The target is a DUF1801 domain-containing protein from Actinomycetes, possibly a single domain of it.

Target sequence: MTPGRQPDRNDNQTGPTDVVPAEWIASLPTARQRDDGAQLLQIFGKATGVEPVMWGPSIVGYGALHYRYASGREGDTAKVGFSPRSSAISLYGLQVPGAQDHLVQLGRHRLGAGCVYVPTLAQANLDVLAEVVALAWRA

The binder is a 114-residue nanobody, which starts as: QVQLQESGGGLVQAGGSLRLSCAASGSDISDYFAGWYRQAPGKQREFVAISYKTITSYAGSVKGRFTISRDNAKNTVYLQMNSLEPEDTAVYYCNVLIDGKRYWGQGTQVTVSA

The two are predicted to dock like this:
Amino acid sequence: MTPGRQPDRNDNQTGPTDVVPAEWIASLPTARQRDDGAQLLQIFGKATGVEPVMWGPSIVGYGALHYRYASGREGDTAKVGFSPRSSAISLYGLQVPGAQDHLVQLGRHRLGAGCVYVPTLAQANLDVLAEVVALAWRA
Amino acid sequence: QVQLQESGGGLVQAGGSLRLSCAASGSDISDYFAGWYRQAPGKQREFVAISYKTITSYAGSVKGRFTISRDNAKNTVYLQMNSLEPEDTAVYYCNVLIDGKRYWGQGTQVTVSA
Repeated sequence: MTPGRQPDRNDNQTGPTDVVPAEWIASLPTARQRDDGAQLLQIFGKATGVEPVMWGPSIVGYGALHYRYASGREGDTAKVGFSPRSSAISLYGLQVPGAQDHLVQLGRHRLGAGCVYVPTLAQANLDVLAEVVALAWRA
Repeated sequence: QVQLQESGGGLVQAGGSLRLSCAASGSDISDYFAGWYRQAPGKQREFVAISYKTITSYAGSVKGRFTISRDNAKNTVYLQMNSLEPEDTAVYYCNVLIDGKRYWGQGTQVTVSA
């Protein structure tokens, strides 16, 4: 499930918060989460040219996409974003047309329902990541 | 143990400038998160500016008027405040995060008169 397209029913209440993303990243429990988070802030910030906001408790998001369910319920989600989790990094909004050519060169990763998971940035090609974030941002 | 000493607060007329300093001792704060926060009477403490590695960010109300900077040789973080308005009146606090642990200064009063 990606935050930019089709949120599942259980998390359709997620929206922006006032928590400062860089402060949240700097408060994460492990050095690796803090270091990876700081690198992601730089990569996504450069690629998008906008300030991030927190979406819910753990998603650093850039931009917004509006969605509407068949029920008529509406909401917003981040266009692209990331979440450093304890066992992996979740990357949101990157599965756009043309992204597959970049993702095959990203390094170790898994694809979920609209998400890309990498275990750490140490195992990822950061130039490729920057390219795919930029591609997704323009889409 | 990390200690933070703020200075540079005071009384200034609207339109004026002040430069706040936050000198750290007990640990090198280069490349750690450092931030300025403020609390006006009767309000919650709010974010003003942060510096973390290569990243800076500002509250919307101060963007373009305030600048956070560092002098790593002096282990000091600064907040340059220009075009001050009465709404900037508050106690300003310096904050750093070192290995996930938060350290605060004692605060310095900034008062902006009309």

The site is mostly helical. Its nonpolar residues include Ala22, Ala26, Ala38 and Leu41, and its charged ones include Glu23, Arg34 and Asp35. Numbering runs sequentially along each chain, following no antibody scheme. Nothing here is measured: every structure and outcome comes from computational prediction. Each step mutates the running best, initially the starting nanobody.

With phenylalanine in place of Tyr52, arginine in place of Lys53 and glutamate in place of Gly100, is the nanobody predicted to be a stronger binder?

Prediction: No, weaker, so the starting design stays. In CDR2, Phe52 trades target Ala38 for Ile25, while Arg53 keeps the salt bridge to target Asp35 but sits near the similarly charged Arg34. In CDR3, Glu100 only grazes the target, as glycine does, and neighbouring Asp99 loses its salt bridge to target Arg34. Poorer charge pairing may contribute.

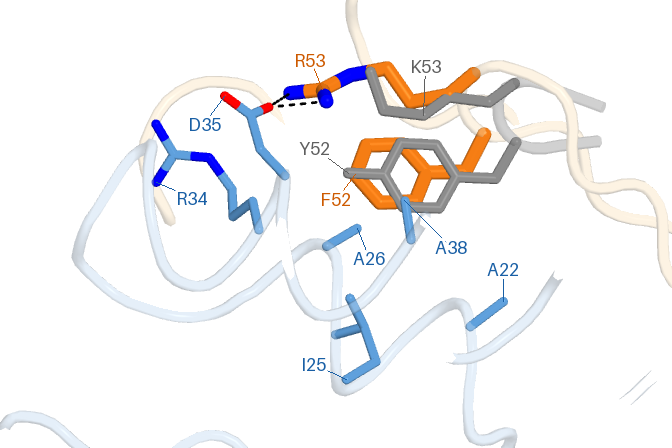
Phenylalanine in place of Tyr52 and arginine in place of Lys53, with old side chains gray, new ones orange, and target residues, including Arg34 and Asp35, blue. The close-ups each come from a single predicted structure, whose polar contacts are dashed; the text goes by what most predictions agree on, which may be fewer bonds.

What is the modelled effect on binding of threonine in place of Ile55, valine in place of Thr56 and isoleucine in place of Leu97?

Prediction: Negative, and none is kept. In CDR2, position 55 still meets target Leu41, and position 56 has no lasting contact either way. CDR3's position 97 loosens against target Ala26. The nanobody shifts: its Tyr52 leaves target Ala26 and hydrogen-bonds to Asp35, and its Phe33 leaves target Ala22 and Glu23.

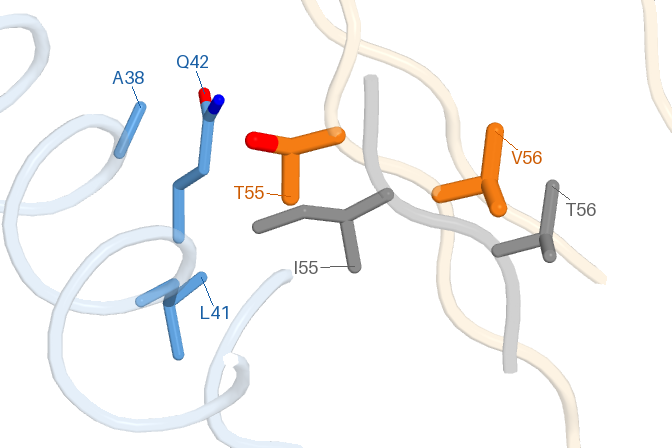
Threonine in place of Ile55 and valine in place of Thr56, with target Ala38, Leu41 and Gln42.

With phenylalanine in place of Ser57, does predicted binding go down?

Prediction: Yes, it goes down, and serine stays. This CDR2 serine hydrogen-bonds to target Glu51, which a phenyl ring cannot do. The ring rests on target Ala22 instead, and the nanobody shifts, its Phe33 leaving target Ala22 and Glu23 for Arg34. The new packing apparently does not repay the losses here.

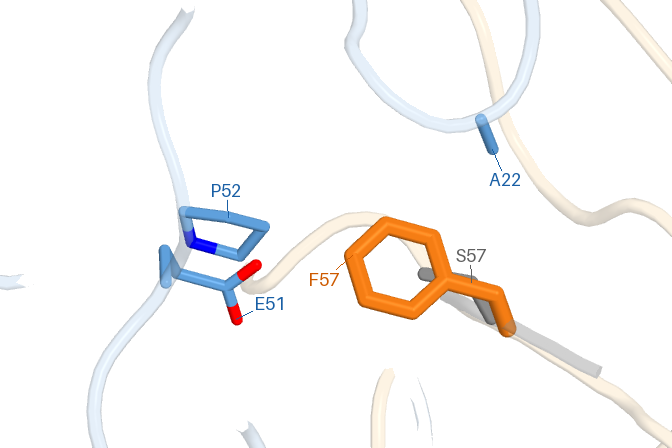
Phenylalanine in place of Ser57, with target Ala22, Glu51 and Pro52, the old binder overlaid on the new pose.

How would you characterise the computed effect on binding of arginine in place of Phe33, methionine in place of Lys53 and tyrosine in place of Ser57?

Prediction: Very unfavourable, and all are dropped. The variant cannot be placed reliably, so only the old contacts offer clues. CDR1's Phe33 covers target Ala22, Glu23 and Ala26, and the binder's Lys53 pairs with target Asp35. Putting a charge over the alanines while removing that pairing is plausibly costly.

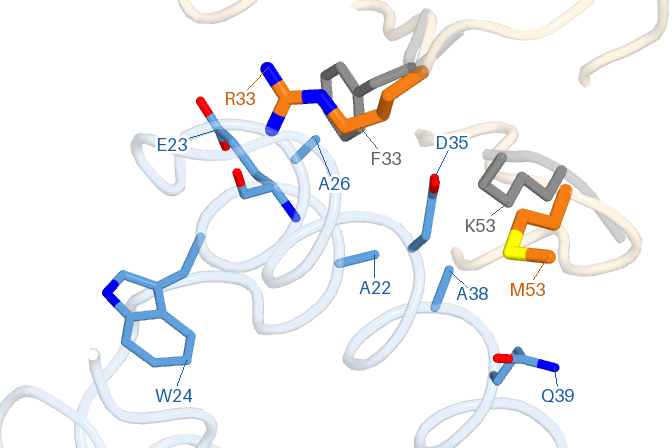
Arginine in place of Phe33 and methionine in place of Lys53, overlaid on the earlier pose, with target Ala22, Ala26 and Asp35.

With methionine in place of Ile55, lysine in place of Ala59 and isoleucine in place of Leu97, is the expected effect on affinity positive, negative or null?

Prediction: Positive, and this becomes the running best. Where Ile55 meets only target Leu41, the longer, flexible methionine also reaches Ala38 and Gln42, which may explain the gain. CDR2's position 59 makes no stable contact before or after, and position 97 stays on target Ala26. The pose shifts, with the binder's Tyr52 now hydrogen-bonding to target Asp35 and its Phe33 lying on target Ile25, Ala26 and Arg34. Similar shifts accompany two earlier losses, so movement alone seems insufficient.

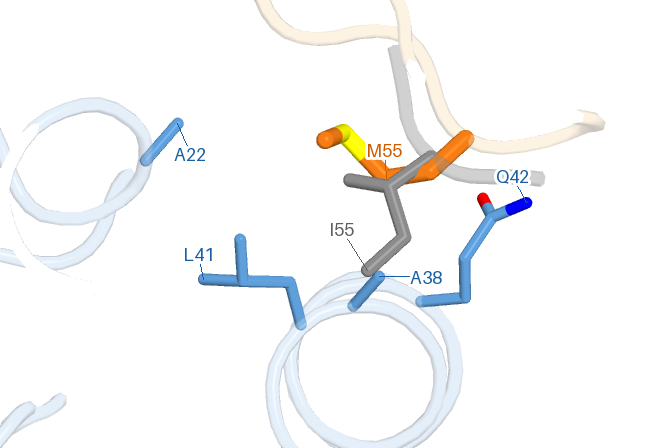
Methionine in place of Ile55, with target Ala38, Leu41 and Gln42, the old binder overlaid on the new pose.

Are tyrosine in place of Phe33, leucine in place of Ile50 and tyrosine in place of Arg102 bad news for predicted binding?

Prediction: Yes, binding suffers greatly, and none is kept. Beforehand, CDR2's Ile50 rests on target Ala22, and CDR3's Arg102 forms a salt bridge with target Glu23. Afterwards, no dependable pose emerges. The extra hydroxyl at 33 or altered branching at 50 may fit poorly, but the mutations cannot be judged separately.

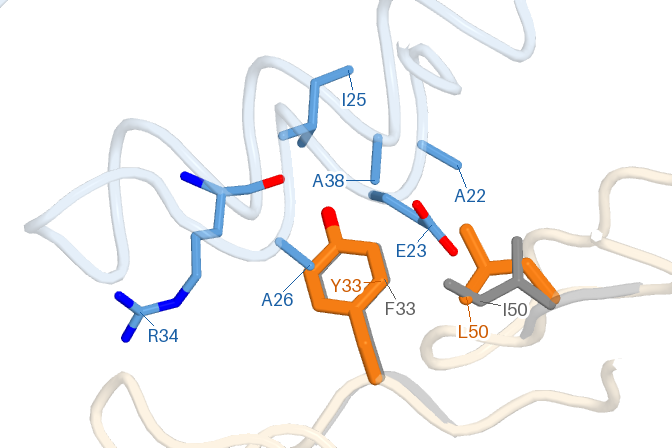
Tyrosine in place of Phe33 and leucine in place of Ile50, overlaid on the earlier pose, with target Ala22, Ile25 and Ala26.

Do arginine in place of Ile50, asparagine in place of Tyr52 and valine in place of Thr54 make a stronger predicted binder than the running best?

Prediction: No, far weaker, and they are discarded. The variant's placement is uncertain. These CDR2 mutations put a charge where isoleucine meets target Ala22 and remove the ring lying on target Asp35 and Ala38, and either could hurt. The binder's Thr54, which only skims target Gln42, has less contact to lose.

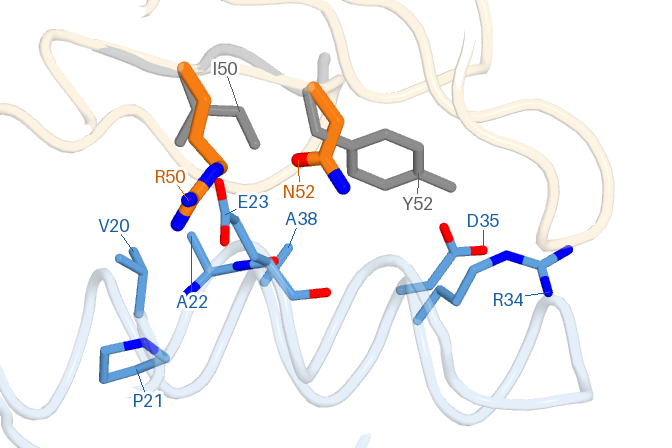
Arginine in place of Ile50 and asparagine in place of Tyr52, overlaid on the earlier pose, with target Ala22, Asp35 and Ala38.

What does leucine in place of Ile97 do to modelled binding?

Prediction: Neutral, so Ile97 stays. Both isomers sit against target Ala26. Since this reversal changes little, the earlier gain probably comes from the binder's Met55 or Lys59, and the contacts point to Met55.

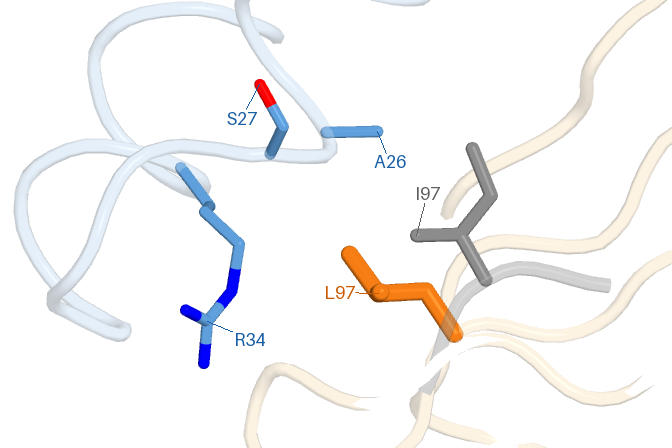
Leucine in place of Ile97, with target Ala26, Ser27 and Arg34.

With histidine in place of Arg102, does predicted binding go down?

Prediction: No, it goes up instead, and His102 joins the running best. Arginine both lies against target Glu23 and forms a salt bridge with it, whereas the compact histidine ring keeps only the packing. That bridge appears dispensable, though the contacts do not explain the improvement.

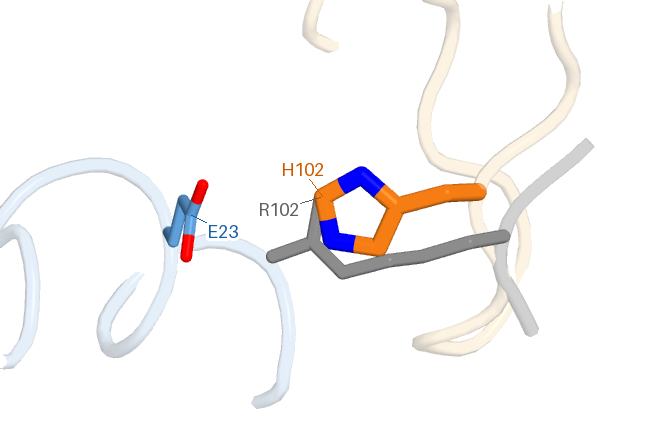
Histidine in place of Arg102, with target Glu23.

How would you characterise the computed effect of asparagine in place of Tyr52?

Prediction: Unfavourable: binding suffers, and tyrosine stays. Tyrosine covers target Asp35 and Ala38 and hydrogen-bonds to the former, while the shorter asparagine merely brushes Ala38. The binder also loses Lys53's salt bridge to target Asp35 and Phe33's contact with target Arg34. New contacts from its Thr54 and Ser57 do not compensate, suggesting that the tyrosine helps seat this whole patch.

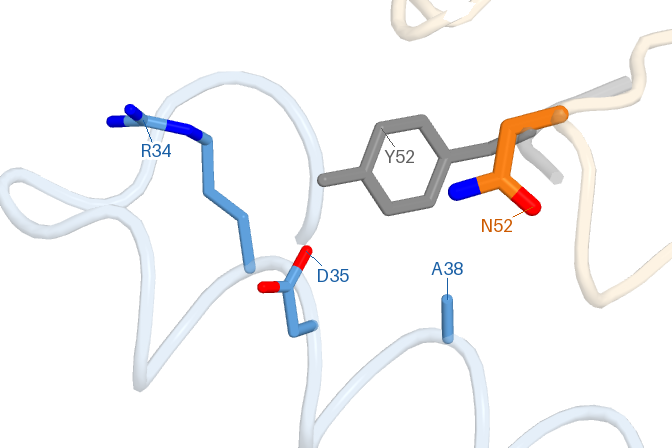
Asparagine in place of Tyr52, with target Arg34, Asp35 and Ala38.

With tyrosine in place of Phe33, proline in place of Ile50 and threonine in place of Ser57, is the expected effect on affinity positive, negative or null?

Prediction: Strongly negative, so the running best stands. The ring at 33 moves from target Ile25 and Arg34 to Ala22 and Glu23. Pro50 scarcely reaches target Ala22, and Thr57 picks up target Pro52. The binder also loses Tyr52's packing against target Asp35 and Ile97's against Ala26. The added hydroxyl or proline's constrained backbone could be responsible.

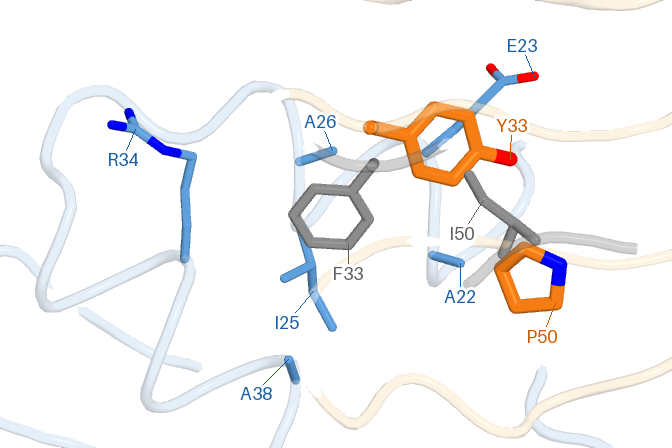
Tyrosine in place of Phe33 and proline in place of Ile50, with target Ala22, Glu23, Ile25 and Arg34.

Are tyrosine in place of Met55, phenylalanine in place of Ser57 and lysine in place of Gly100 bad news for predicted binding?

Prediction: No, good news: binding rises, and all three are carried forward. Tyr55 spreads over target Ala38, Gln39 and Gln42. Phe57, replacing a serine with little contact, covers target Ala38 and Leu41, previously methionine's partners. Lys100 rests on target Ser27, which glycine hardly reaches. Phe57 alone is unfavourable in the starting design, so its value may depend on the pose and its neighbours, or the other mutations may carry the gain.

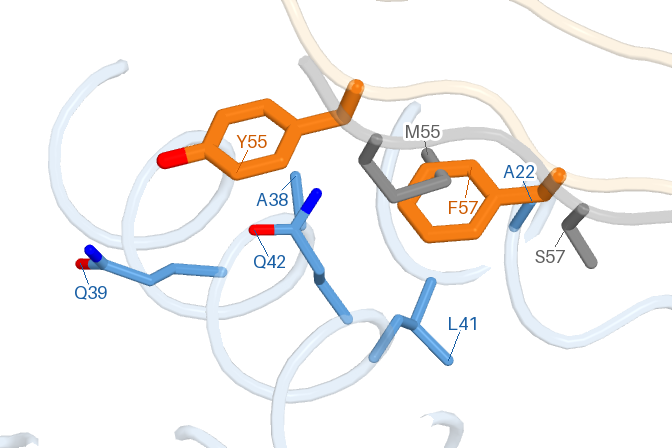
Tyrosine in place of Met55 and phenylalanine in place of Ser57, with target Ala38, Gln39, Leu41 and Gln42.

Do phenylalanine in place of Tyr52, arginine in place of Phe57 and leucine in place of Lys100 make a stronger predicted binder?

Prediction: No, far weaker, and none is kept. Without a trustworthy pose, the explanation is tentative. Position 52 loses the hydroxyl suited to bonding with target Asp35, position 57 brings charge to the target's nonpolar Ala38 and Leu41, and position 100 turns hydrophobic beside target Ser27.

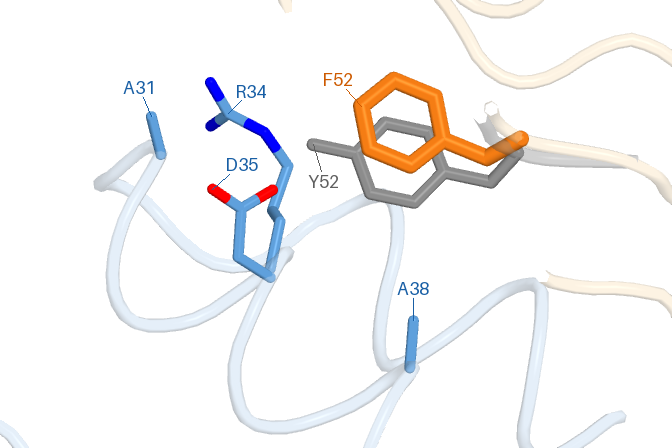
Phenylalanine in place of Tyr52, overlaid on the earlier pose, with target Arg34, Asp35 and Ala38.

What is the modelled effect on binding of threonine in place of Tyr55?

Prediction: Negative, so tyrosine remains. Threonine keeps contact with target Gln42 but loses Ala38 and Gln39. This single mutation suggests that position 55 needs enough size to span that stretch of helix.

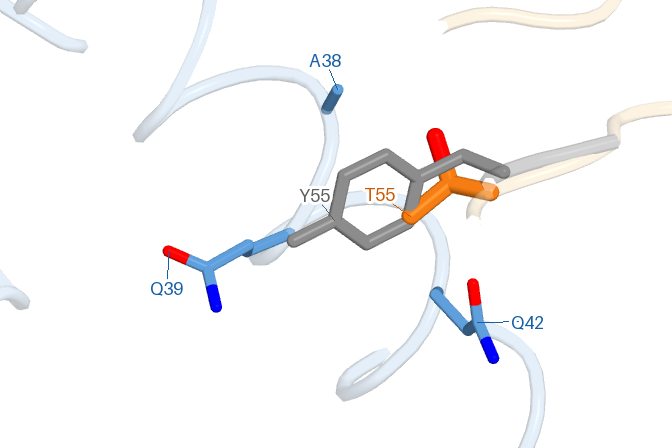
Threonine in place of Tyr55, with target Ala38, Gln39 and Gln42.

With leucine in place of Phe33, does predicted binding go down?

Prediction: Yes, it falls sharply, and phenylalanine stays. Leucine touches target Ala22 and Ala26 but gives up Ile25 and Arg34. The binder's Tyr52 also loses its hydrogen bond and packing with target Asp35, and its Ile97 leaves target Ala26. Hydrophobicity alone seems inadequate, and the flat ring may position the surrounding contacts.

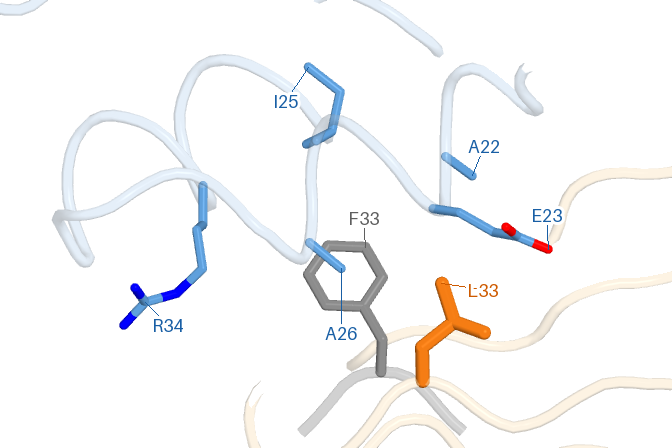
Leucine in place of Phe33, with target Ala22, Ile25, Ala26 and Arg34.

The best design overall carries Tyr55, Phe57, Lys59, Ile97, Lys100 and His102, and is predicted to bind far better than the start.

Its sequence: QVQLQESGGGLVQAGGSLRLSCAASGSDISDYFAGWYRQAPGKQREFVAISYKTYTFYKGSVKGRFTISRDNAKNTVYLQMNSLEPEDTAVYYCNVIIDKKHYWGQGTQVTVSA

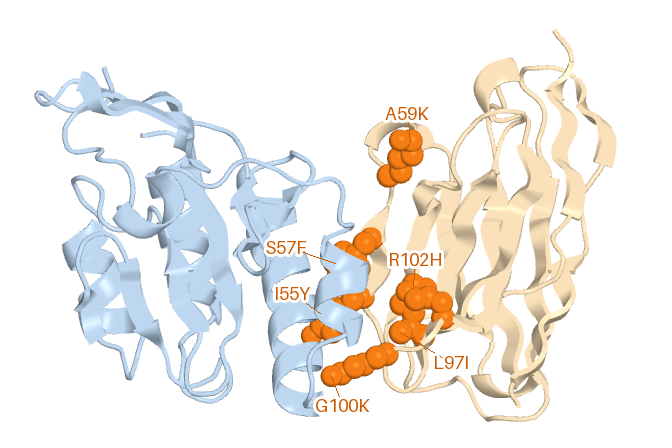
The final complex, with the target pale blue, the binder pale orange and side chains that differ from the start as orange spheres.

What does this target want from a binder?

The predictions favour aromatic side chains laid across its helical surface. Single mutations support three binder residues most clearly: Phe33 on target Ile25, Ala26 and Arg34; Tyr52 hydrogen-bonded to target Asp35; and a large residue such as Tyr55 across target Ala38, Gln39 and Gln42. Histidine is preferred to arginine at 102, against target Glu23, while leucine or isoleucine serves at 97, against target Ala26.

Support is less direct for the binder's Lys53 pairing with target Asp35, its Lys100 on target Ser27, and its Phe57 on target Ala38 and Leu41, the last favoured only in combination. The predictions argue against shrinking binder positions 33, 52 or 55. More tentatively, since these appear only alongside other mutations, they discourage tyrosine at 33 and arginine at the largely nonpolar contacts of 33, 50 and 57.